Substitutions in an antibody Fv against the RNA-binding protein EJF36_00640

The antibody covered a surface of the Bacillaceae protein EJF36_00640 formed by an isoleucine-rich strand, a glycine-containing loop and the neighbouring helices. This surface offered hydrophobic side chains and exposed backbone, bordered by charged residues. All structures and binding outcomes described here were computational predictions, and none was measured.

Target sequence: MSYEKVSQASKIIIGTKQTVKALKHGEVAEVLVAKDANQSLTVKVVSVAKEQNIPVTIVDSMKKLGKVSGIEVGAATVAILR

Starting Fv: VH: QVQLQESGPGLVAPSQSLSITCTVSGFSLTKLAVNWVRQPPGKGLEWLGMIIRNGGTYYNSALKSRLSISKDNSKSQVFLKMNSLHTDDTARYYCARAPNGGFAYWGQGTTLTVSS VL: DIVLTQSPASLSASVGETVTITCRASGNINDQLAWYQQKQGKSPQLLVYSASSLADGVPSRFSGSGSGTQYSLKINSLQPEDFGSYYCQHYYDASYTFGGGTKLEIK

Modelled complex:
């Protein structure tokens, strides 16, 4: 279900830094974060999303998150845009 | 079958701009990302950037100010543009795609020479 | 950005020997690491992805290992067709980097 949201989304941003930027611009509907990612890289994006009341969904695999995003490599963070 | 093929001008003068086209087949640009990589003669591989299914672009930070990647989904083409060319930009330019991690599909590459 | 330091830069070995090439990342890349072989004049060919998974058609004498910041490619029982250049690459978090390469020469 969580991965399906990403695969069906027409507007996404990939990557922790790019997601933080999009959050600050008010562009993000939901953030997905892989639990097997290095937490030192993802802690900031989770913090920023929570401060803005943007849903954060934890998924189990960077590999799967990257695949459903269409990049076919691992992704630590994906944002679904409005 | 998945194929990627690069085409470009071959020879360009310094300070000019580069435009290289990657034509893809066997998959849709509306679903999958395409990456650009270059290799100067006798040197290593350098990732340049990628364009994802919704048109978002990501660039090598060292080259970001000079790079622009775009695409035409209906023509199955991805475009790499680079401004303000130097002789150091002489390289073979590849487009590539990654199924399941790593870049498993590469074009043959096209050589760009930057020389007066 | 995460930097990959690949070593050695060049290596000579005889057919039948076993060699190991290493790749060190400046930060944890969660096994998001690939290895490529490139023969002169050809496009790179994927050998290993996800640190230890062999790509389709790659002989079993190639193996990848490692985790966190330390990764290795091992080639058992070198064959004449194995000479060329080898590159590691991370693909962690939408920022991708290649290592500097290792030139493998067969004596």
């Amino acid at each position: 279900m969580s991965y399906e949201k990403v695969s069906q989304a027409s507007k996404i941003i990939i990557g922790t830094k790019q997601t933080v930027k999009a959050l600050k611009h008010g562009e993000v509907a939901e953030v997905l974060v892989a639990k097997d990612a290095n937490q030192s890289l993802t802690v900031k994006v989770v913090s920023v999303a929570k401060e803005q009341n943007i849903p954060v969904t934890i998924v189990d695999s960077m590999k799967k998150l990257g695949k459903v995003s269409g990049i076919e490599v691992g992704a630590a963070t994906v944002a679904i845009l409005r | 079958q998945v194929q990627l093929q690069e085409s470009g001008p071959g020879l360009v003068a310094p300070s000019q701009s580069l435009s290289i086209t990657c034509t893809v087949s066997g998959f849709s640009l509306t679903k999958l990302a395409v990456n650009w990589v270059r290799q100067p003669p006798g040197k290593g591989l350098e990732w340049l950037g990628m364009i994802i299914r919704n048109g978002g672009t990501y660039y090598n930070s060292a080259l970001k100010s000079r790079l622009s990647i775009s695409k035409d989904n209906s023509k199955s083409q991805v475009f790499l543009k680079m401004n303000s060319l130097h002789t150091d930009d002489t390289a073979r330019y590849y487009c590539a795609r990654a199924p399941n991690g790593g870049f498993a599909y590469w074009g043959q590459g096209t050589t760009l020479t930057v020389s007066s | 950005d995460i930097v990959l330091t690949q070593s050695p830069a060049s290596l000579s070995a005889s057919v039948g020997e076993t060699v190991t090439i290493t790749c060190r990342a400046s930060g944890n890349i969660n096994d998001q690491l690939a290895w490529y072989q490139q023969k002169q004049g050809k496009s790179p060919q994927l050998l290993v992805y996800s640190a230890s998974s062999l790509a389709d058609g790659v002989p079993s004498r190639f193996s990848g290992s490692g985790s966190g910041t330390q990764y290795s490619l091992k080639i058992n029982s070198l064959q004449p067709e194995d000479f060329g250049s080898y590159y590691c690459q991370h693909y962690y978090d939408a920022s991708y980097t290649f290592g500097g390469g290792t030139k493998l020469e067969i004596k």

Numbering is sequential along each chain. Antibody residues are marked VH or VL, and unmarked residues belong to the target.

(1) The first round combined VH G101D in CDR-H3 with VL I29F in CDR-L1. The glycine had made a backbone hydrogen bond with E72, while the isoleucine had no steady contact. The pair came out ahead in the prediction and became the running best. VH D101 formed a salt bridge with K63 and VL F29 stayed off the target, so charge pairing was a plausible, though not isolated, cause.

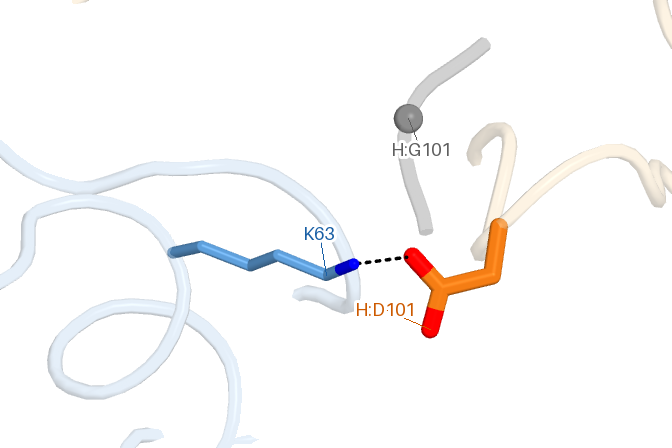
VH G101D near target K63, with the old binder laid onto the new pose (old side chain gray, new orange, target blue). In every panel, a dashed line is a polar contact in that particular model; a bond that most other predictions lack is treated as absent in the text.

(2) VH N54D changed a CDR-H2 residue that lay against S10 and bonded to its backbone. Predicted binding was greatly improved, and the substitution was kept. The aspartate packed against K11 and hydrogen-bonded to the I12 backbone. Its negative charge probably suited this lysine-bearing strand, although no salt bridge appeared.

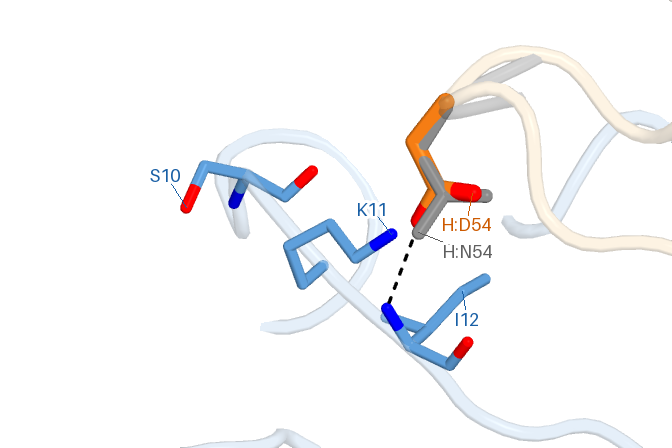
VH N54D with target S10, K11 and I12.

(3) VH D54Y then replaced that aspartate, the partner of K11 and I12, with an aromatic ring. Predicted binding was essentially unchanged, and the aspartate stayed. The tyrosine packed on I12 and S69 and bonded to the V6 backbone, while VH R53 lost its bonds to V6 and A9 and gained one to S7. New packing apparently offset what was lost, so a charge was not essential here.

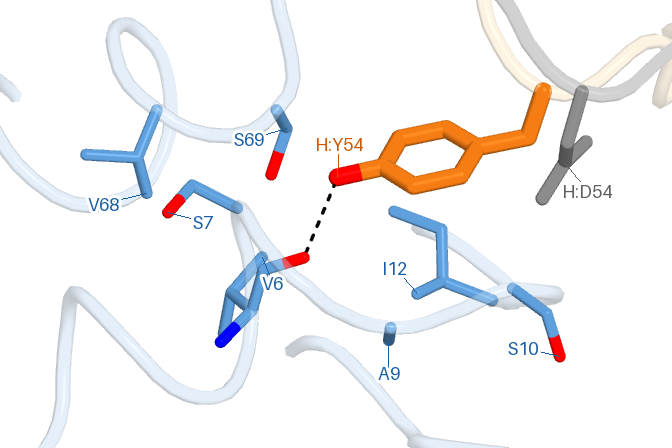
VH D54Y among target V6, S7, A9, S10, I12, V68 and S69.

(4) VH Y58T shortened a CDR-H2 tyrosine that rested on I14 and Q18 and hydrogen-bonded to the I14 backbone. The variant was predicted to bind worse and was dropped. Threonine touched and bonded to Q18, but seemed too short to reach I14.

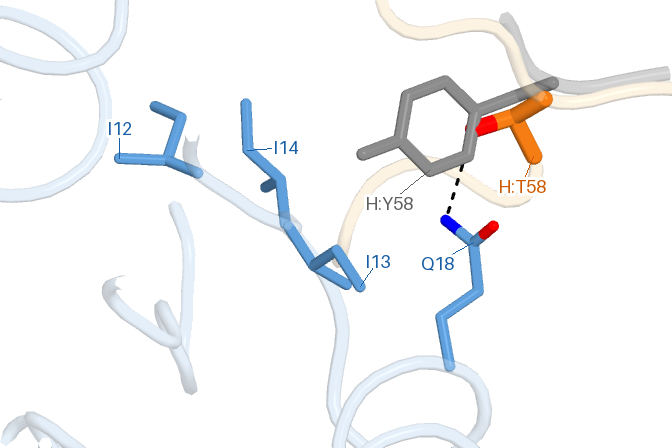
VH Y58T with target I12, I13, I14 and Q18.

(5) This round joined VH Y58R, at the I14 contact, to VL N30Y and VL Y92W. The asparagine had bonded to the D36 and N38 backbone and touched A37, N38 and M62; the CDR-L3 tyrosine had covered L41, M62 and A76. The design fell far behind in the prediction and was discarded. VH R58 kept the I14 bond without the packing, VL Y30 lost D36 and M62, and VL W92 retained its predecessor's partners. Either of the first two changes could have contributed.

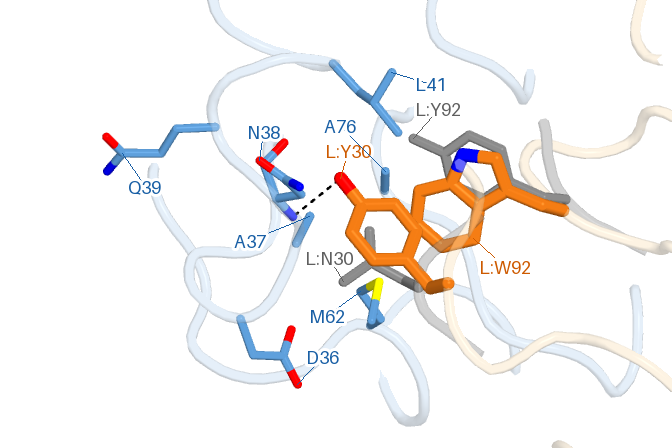
VL N30Y and VL Y92W near target D36, A37, N38, L41, M62 and A76.

(6) VH R53W, VH P99L and VH D101Y were tested together. The CDR-H2 arginine had bonded to the backbone of V6, A9 and V68, the proline had grazed E72 and V73, and the aspartate had paired with K63. Predicted binding was sharply reduced, and all three were dropped. The complex could not be modelled with confidence, so loss of the two charged anchors remained only a possible explanation.

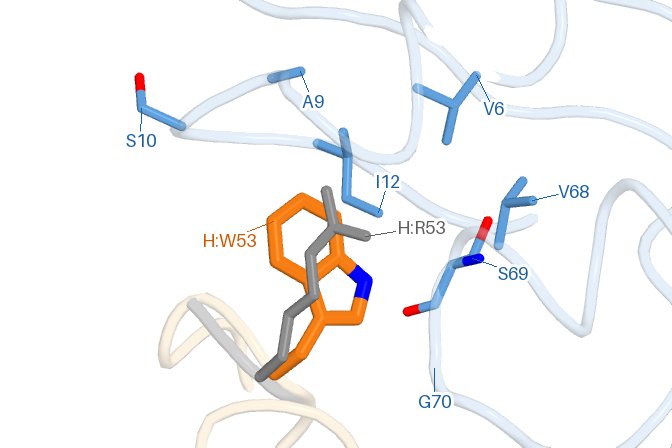
VH R53W laid onto the earlier design's pose, near target V6, A9, V68 and S69.

(7) VH Y58V put a small hydrophobic residue in place of the tyrosine spanning I14 and Q18. It was inferior by the score and was not kept, despite a new salt bridge between VL D1 and K17. Valine only brushed Q18, suggesting, as threonine had, that reaching I14 mattered.

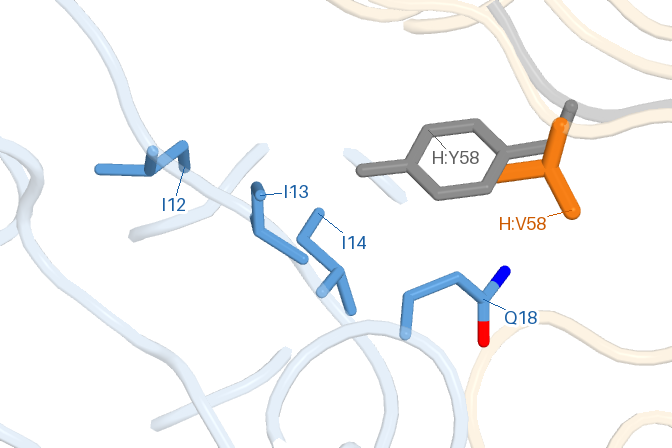
VH Y58V with target I12, I13, I14 and Q18.

(8) VH A98E and VL Y96G altered CDR-H3 and CDR-L3 residues that lightly touched I71 and V73, the alanine also skimming E72. The pair was predicted to bind more weakly, and the running best stood. The glutamate packed on I71 and V73, whereas the glycine had no stable contact. Placing a charge against hydrophobic residues, or removing the ring, may have been costly.

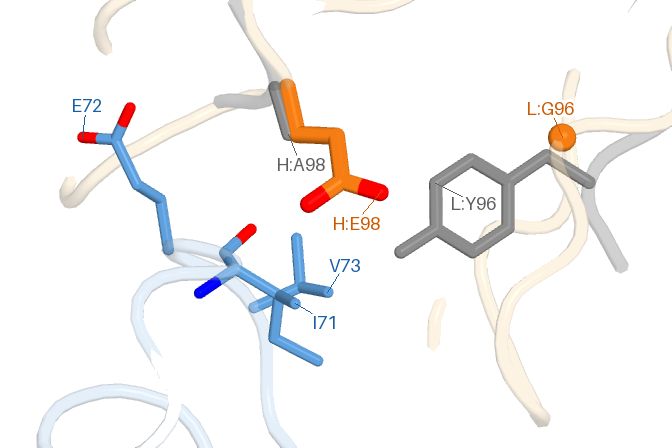
VH A98E and VL Y96G beside target I71, E72 and V73.

(9) VH D54E and VH Y58Q changed the residues bonded to the backbone of I12 and I14, respectively. The design was predicted to bind much worse and was rejected. Glutamate merely packed on I12, and glutamine engaged only Q18. The loss of both hydrogen bonds to the strand was a likely cause.

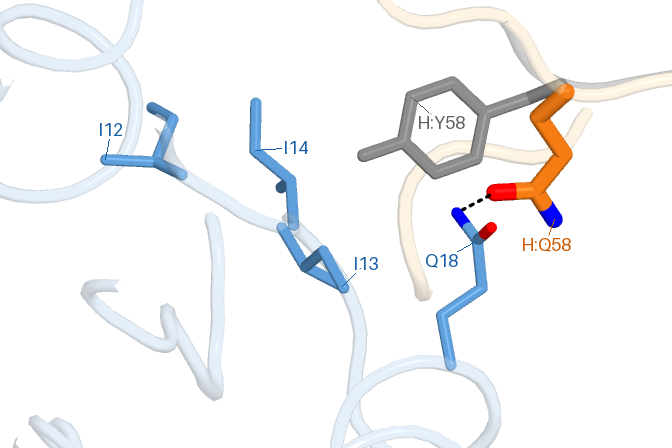
VH Y58Q with target I12, I13, I14 and Q18.

(10) Next came VH D54G, VH N100D and VL Q32F. The aspartate had engaged K11 and I12, the CDR-H3 asparagine had bonded to E72, and the CDR-L1 glutamine had touched M62 and bonded to the G74 backbone. This set came out behind in the prediction and was not retained. VH G54 scarcely reached S10, and VH D100 paired with K67 but sat near the like-charged E72. VL F32 packed on M62 and G74. Lost strand contacts and repulsion were both plausible penalties.

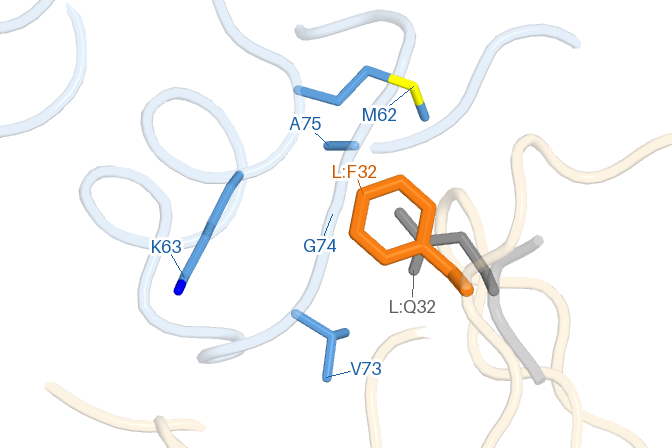
VL Q32F with target M62, K63, V73, G74 and A75.

(11) VH L32D replaced a CDR-H1 leucine lying on G70 and E72, while VH D54L replaced the partner of K11 and I12. Predicted binding was greatly reduced, and neither was kept. The new aspartate lost the packing and probably repelled E72, while the new leucine touched I12 without a hydrogen bond.

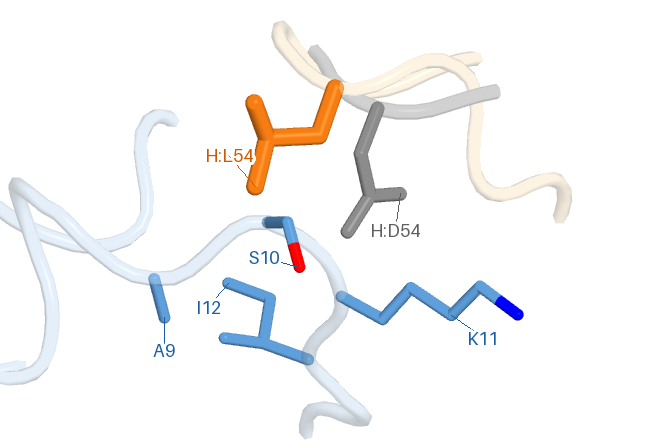
VH D54L with target A9, S10, K11 and I12.

(12) VL Q32F, at the M62 and G74 contact, returned with VH P99G and VL Y96F, where the old residues had only skimmed the I71–V73 stretch. The combination was superior by the score and became the running best. VL F32 lay on M62 and G74, VL F96 packed on V73, and VH G99 made no steady contact. Better hydrophobic packing may have outweighed the lost G74 hydrogen bond and the lost salt bridge from VH R97 to E72.

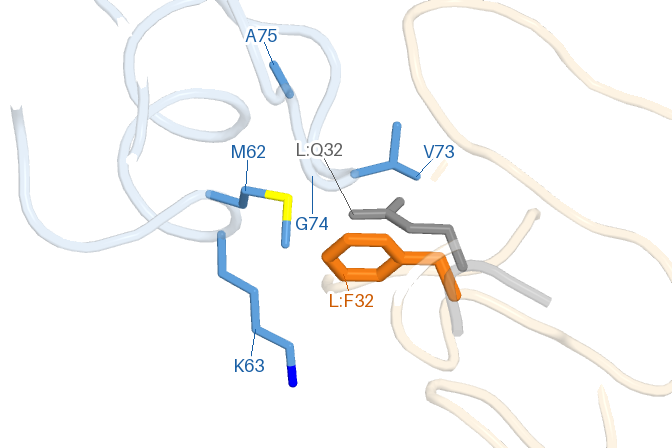
VL Q32F beside target M62, K63, V73, G74 and A75.

(13) VH L32I reshaped the leucine on G70 and E72, and VL F96S removed the ring on V73. The variant was predicted to bind far more weakly and was set aside. No reliable pose emerged to explain this, although round 8 had also suggested that a small residue served VL position 96 poorly.

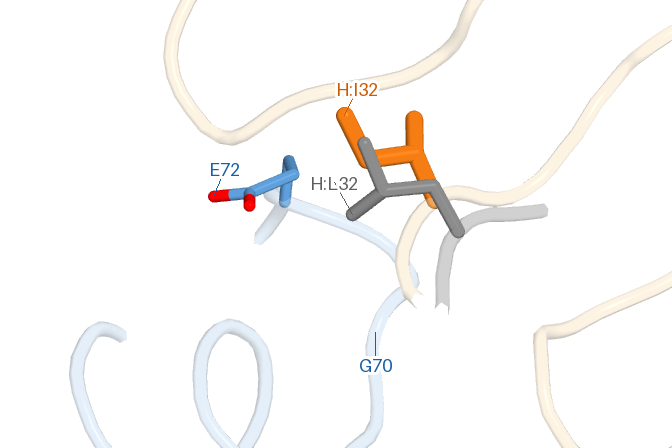
VH L32I laid onto the earlier design's pose, with target G70 and E72.

(14) VH A33P changed an alanine that touched I71 and bonded backbone to backbone with G70; VL Y91K changed a tyrosine resting on V73. The pair was far inferior by the score and was dropped. Proline, lacking an amide hydrogen, still packed but lost the G70 bond. Lysine bonded to the G74 backbone but brought a charge against V73. Either could have been damaging.

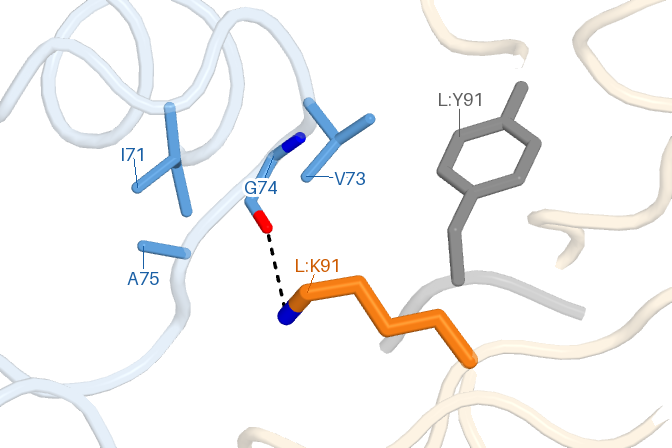
VL Y91K with target I71, V73, G74 and A75.

(15) VH R53H was paired with VL D93Q. The arginine had bonded to the backbone of V6, A9, V68 and S69, and the CDR-L3 aspartate had touched G15 and bonded to both the backbone and side chain of T16. Predicted binding was much reduced, leaving the running best in place. Without a trustworthy pose, disruption of these polar networks could only be suspected.

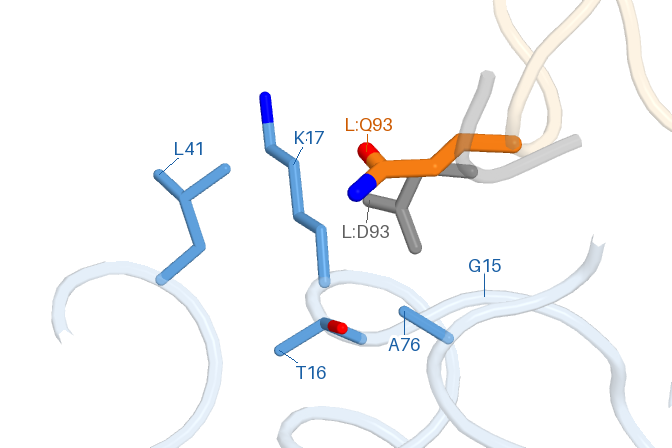
VL D93Q laid onto the earlier design's pose, with target G15, T16, K17, L41 and A76.

(16) VH R53L and VH D54A removed the side chains bonded to the backbone around V6, I12 and S69, and VL A94N replaced an alanine on I14. The design came out far behind in the prediction and was discarded. VH L53 packed on S69 and G70, and VH A54 hardly touched S10. VL N94 bonded to I14 and Q18, but VL D93 lost T16. The new bonds apparently could not replace those surrendered.

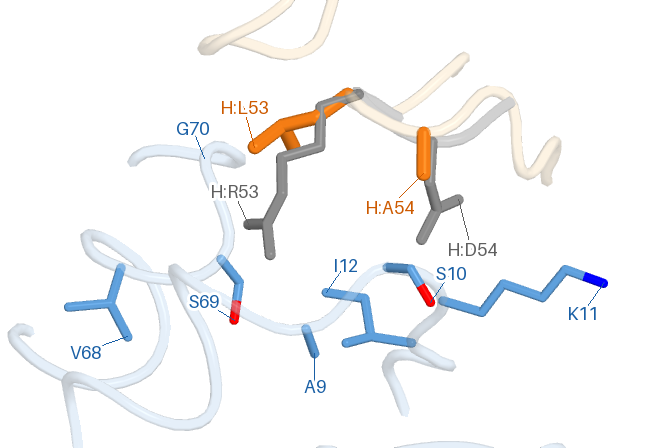
VH R53L and VH D54A near target A9, S10, K11, I12, V68, S69 and G70.

(17) VL Y92M and VL A94M changed CDR-L3 residues resting on L41 and A76, and on I14, respectively. The pair was predicted to bind more tightly and became the running best. VL M92 packed on L41 and M62, and VL M94 covered I14 and G15. Flexible, nonpolar side chains probably fitted these patches well, though their contributions were not separated.

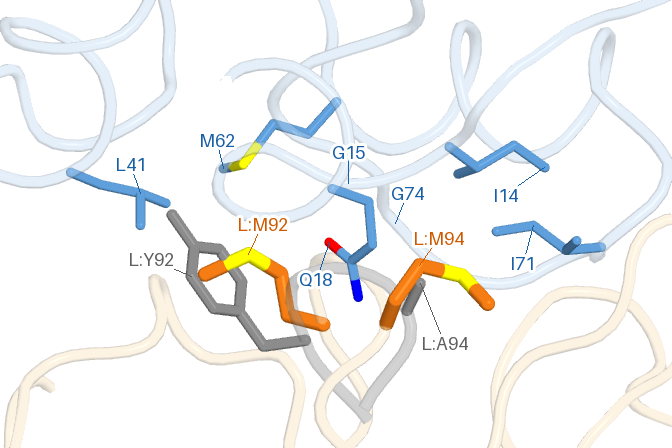
VL Y92M and VL A94M with target I14, G15, Q18, L41, M62, I71 and G74.

(18) VL N30K replaced an asparagine that bonded to the D36 backbone and touched M62, and VL M92H replaced the methionine on L41 and M62. The variant came out about level in the prediction and was not adopted. Lysine kept the D36 bond but lost M62, while histidine kept both of methionine's partners, perhaps explaining the tolerance.

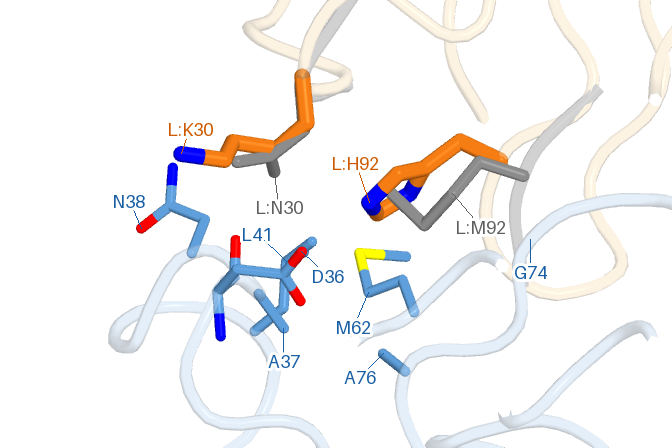
VL N30K and VL M92H near target D36, A37, N38, L41, M62, G74 and A76.

The best design overall came from round 17 and was predicted to bind far better than the starting Fv. It carried VH N54D, P99G and G101D, together with VL I29F, Q32F, Y92M, A94M and Y96F. In its confidently modelled interface, VH D101 bonded backbone to backbone with E72 instead of pairing with K63.

Final Fv: VH: QVQLQESGPGLVAPSQSLSITCTVSGFSLTKLAVNWVRQPPGKGLEWLGMIIRDGGTYYNSALKSRLSISKDNSKSQVFLKMNSLHTDDTARYYCARAGNDGFAYWGQGTTLTVSS VL: DIVLTQSPASLSASVGETVTITCRASGNFNDFLAWYQQKQGKSPQLLVYSASSLADGVPSRFSGSGSGTQYSLKINSLQPEDFGSYYCQHYMDMSFTFGGGTKLEIK

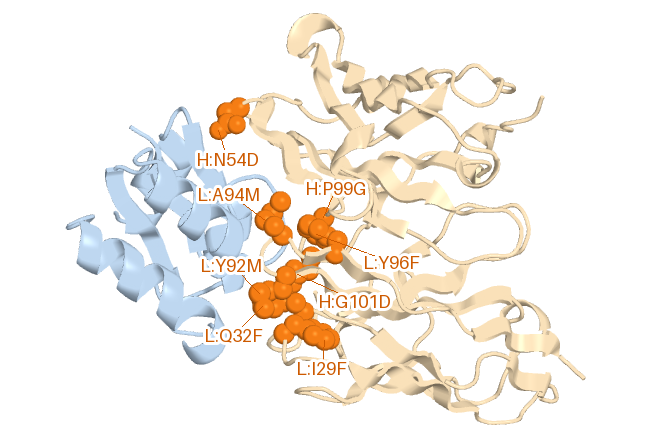
The final complex, with the target pale blue, the binder pale orange and side chains differing from the start as orange spheres.

The predictions favored hydrogen bonds to the target's exposed backbone, supported by hydrophobic packing. Single substitutions gave the clearest evidence: aspartate or tyrosine at VH 54 beside I12, and tyrosine at VH 58 to reach I14. Combined substitutions suggested keeping arginine at VH 53 for the V6 and S69 backbone, alanine at VH 33 for G70, and aspartate at VL 93 for T16. They also favored leucine at VH 32, aromatic rings at VL 32, 91 and 96 over M62 and V73, and methionines at VL 92 and 94 over L41 and I14. The predictions disfavored short side chains at VH 58 and, less certainly, small residues at VL 96, proline at VH 33, acidic side chains close to E72 and charges against I71 and V73.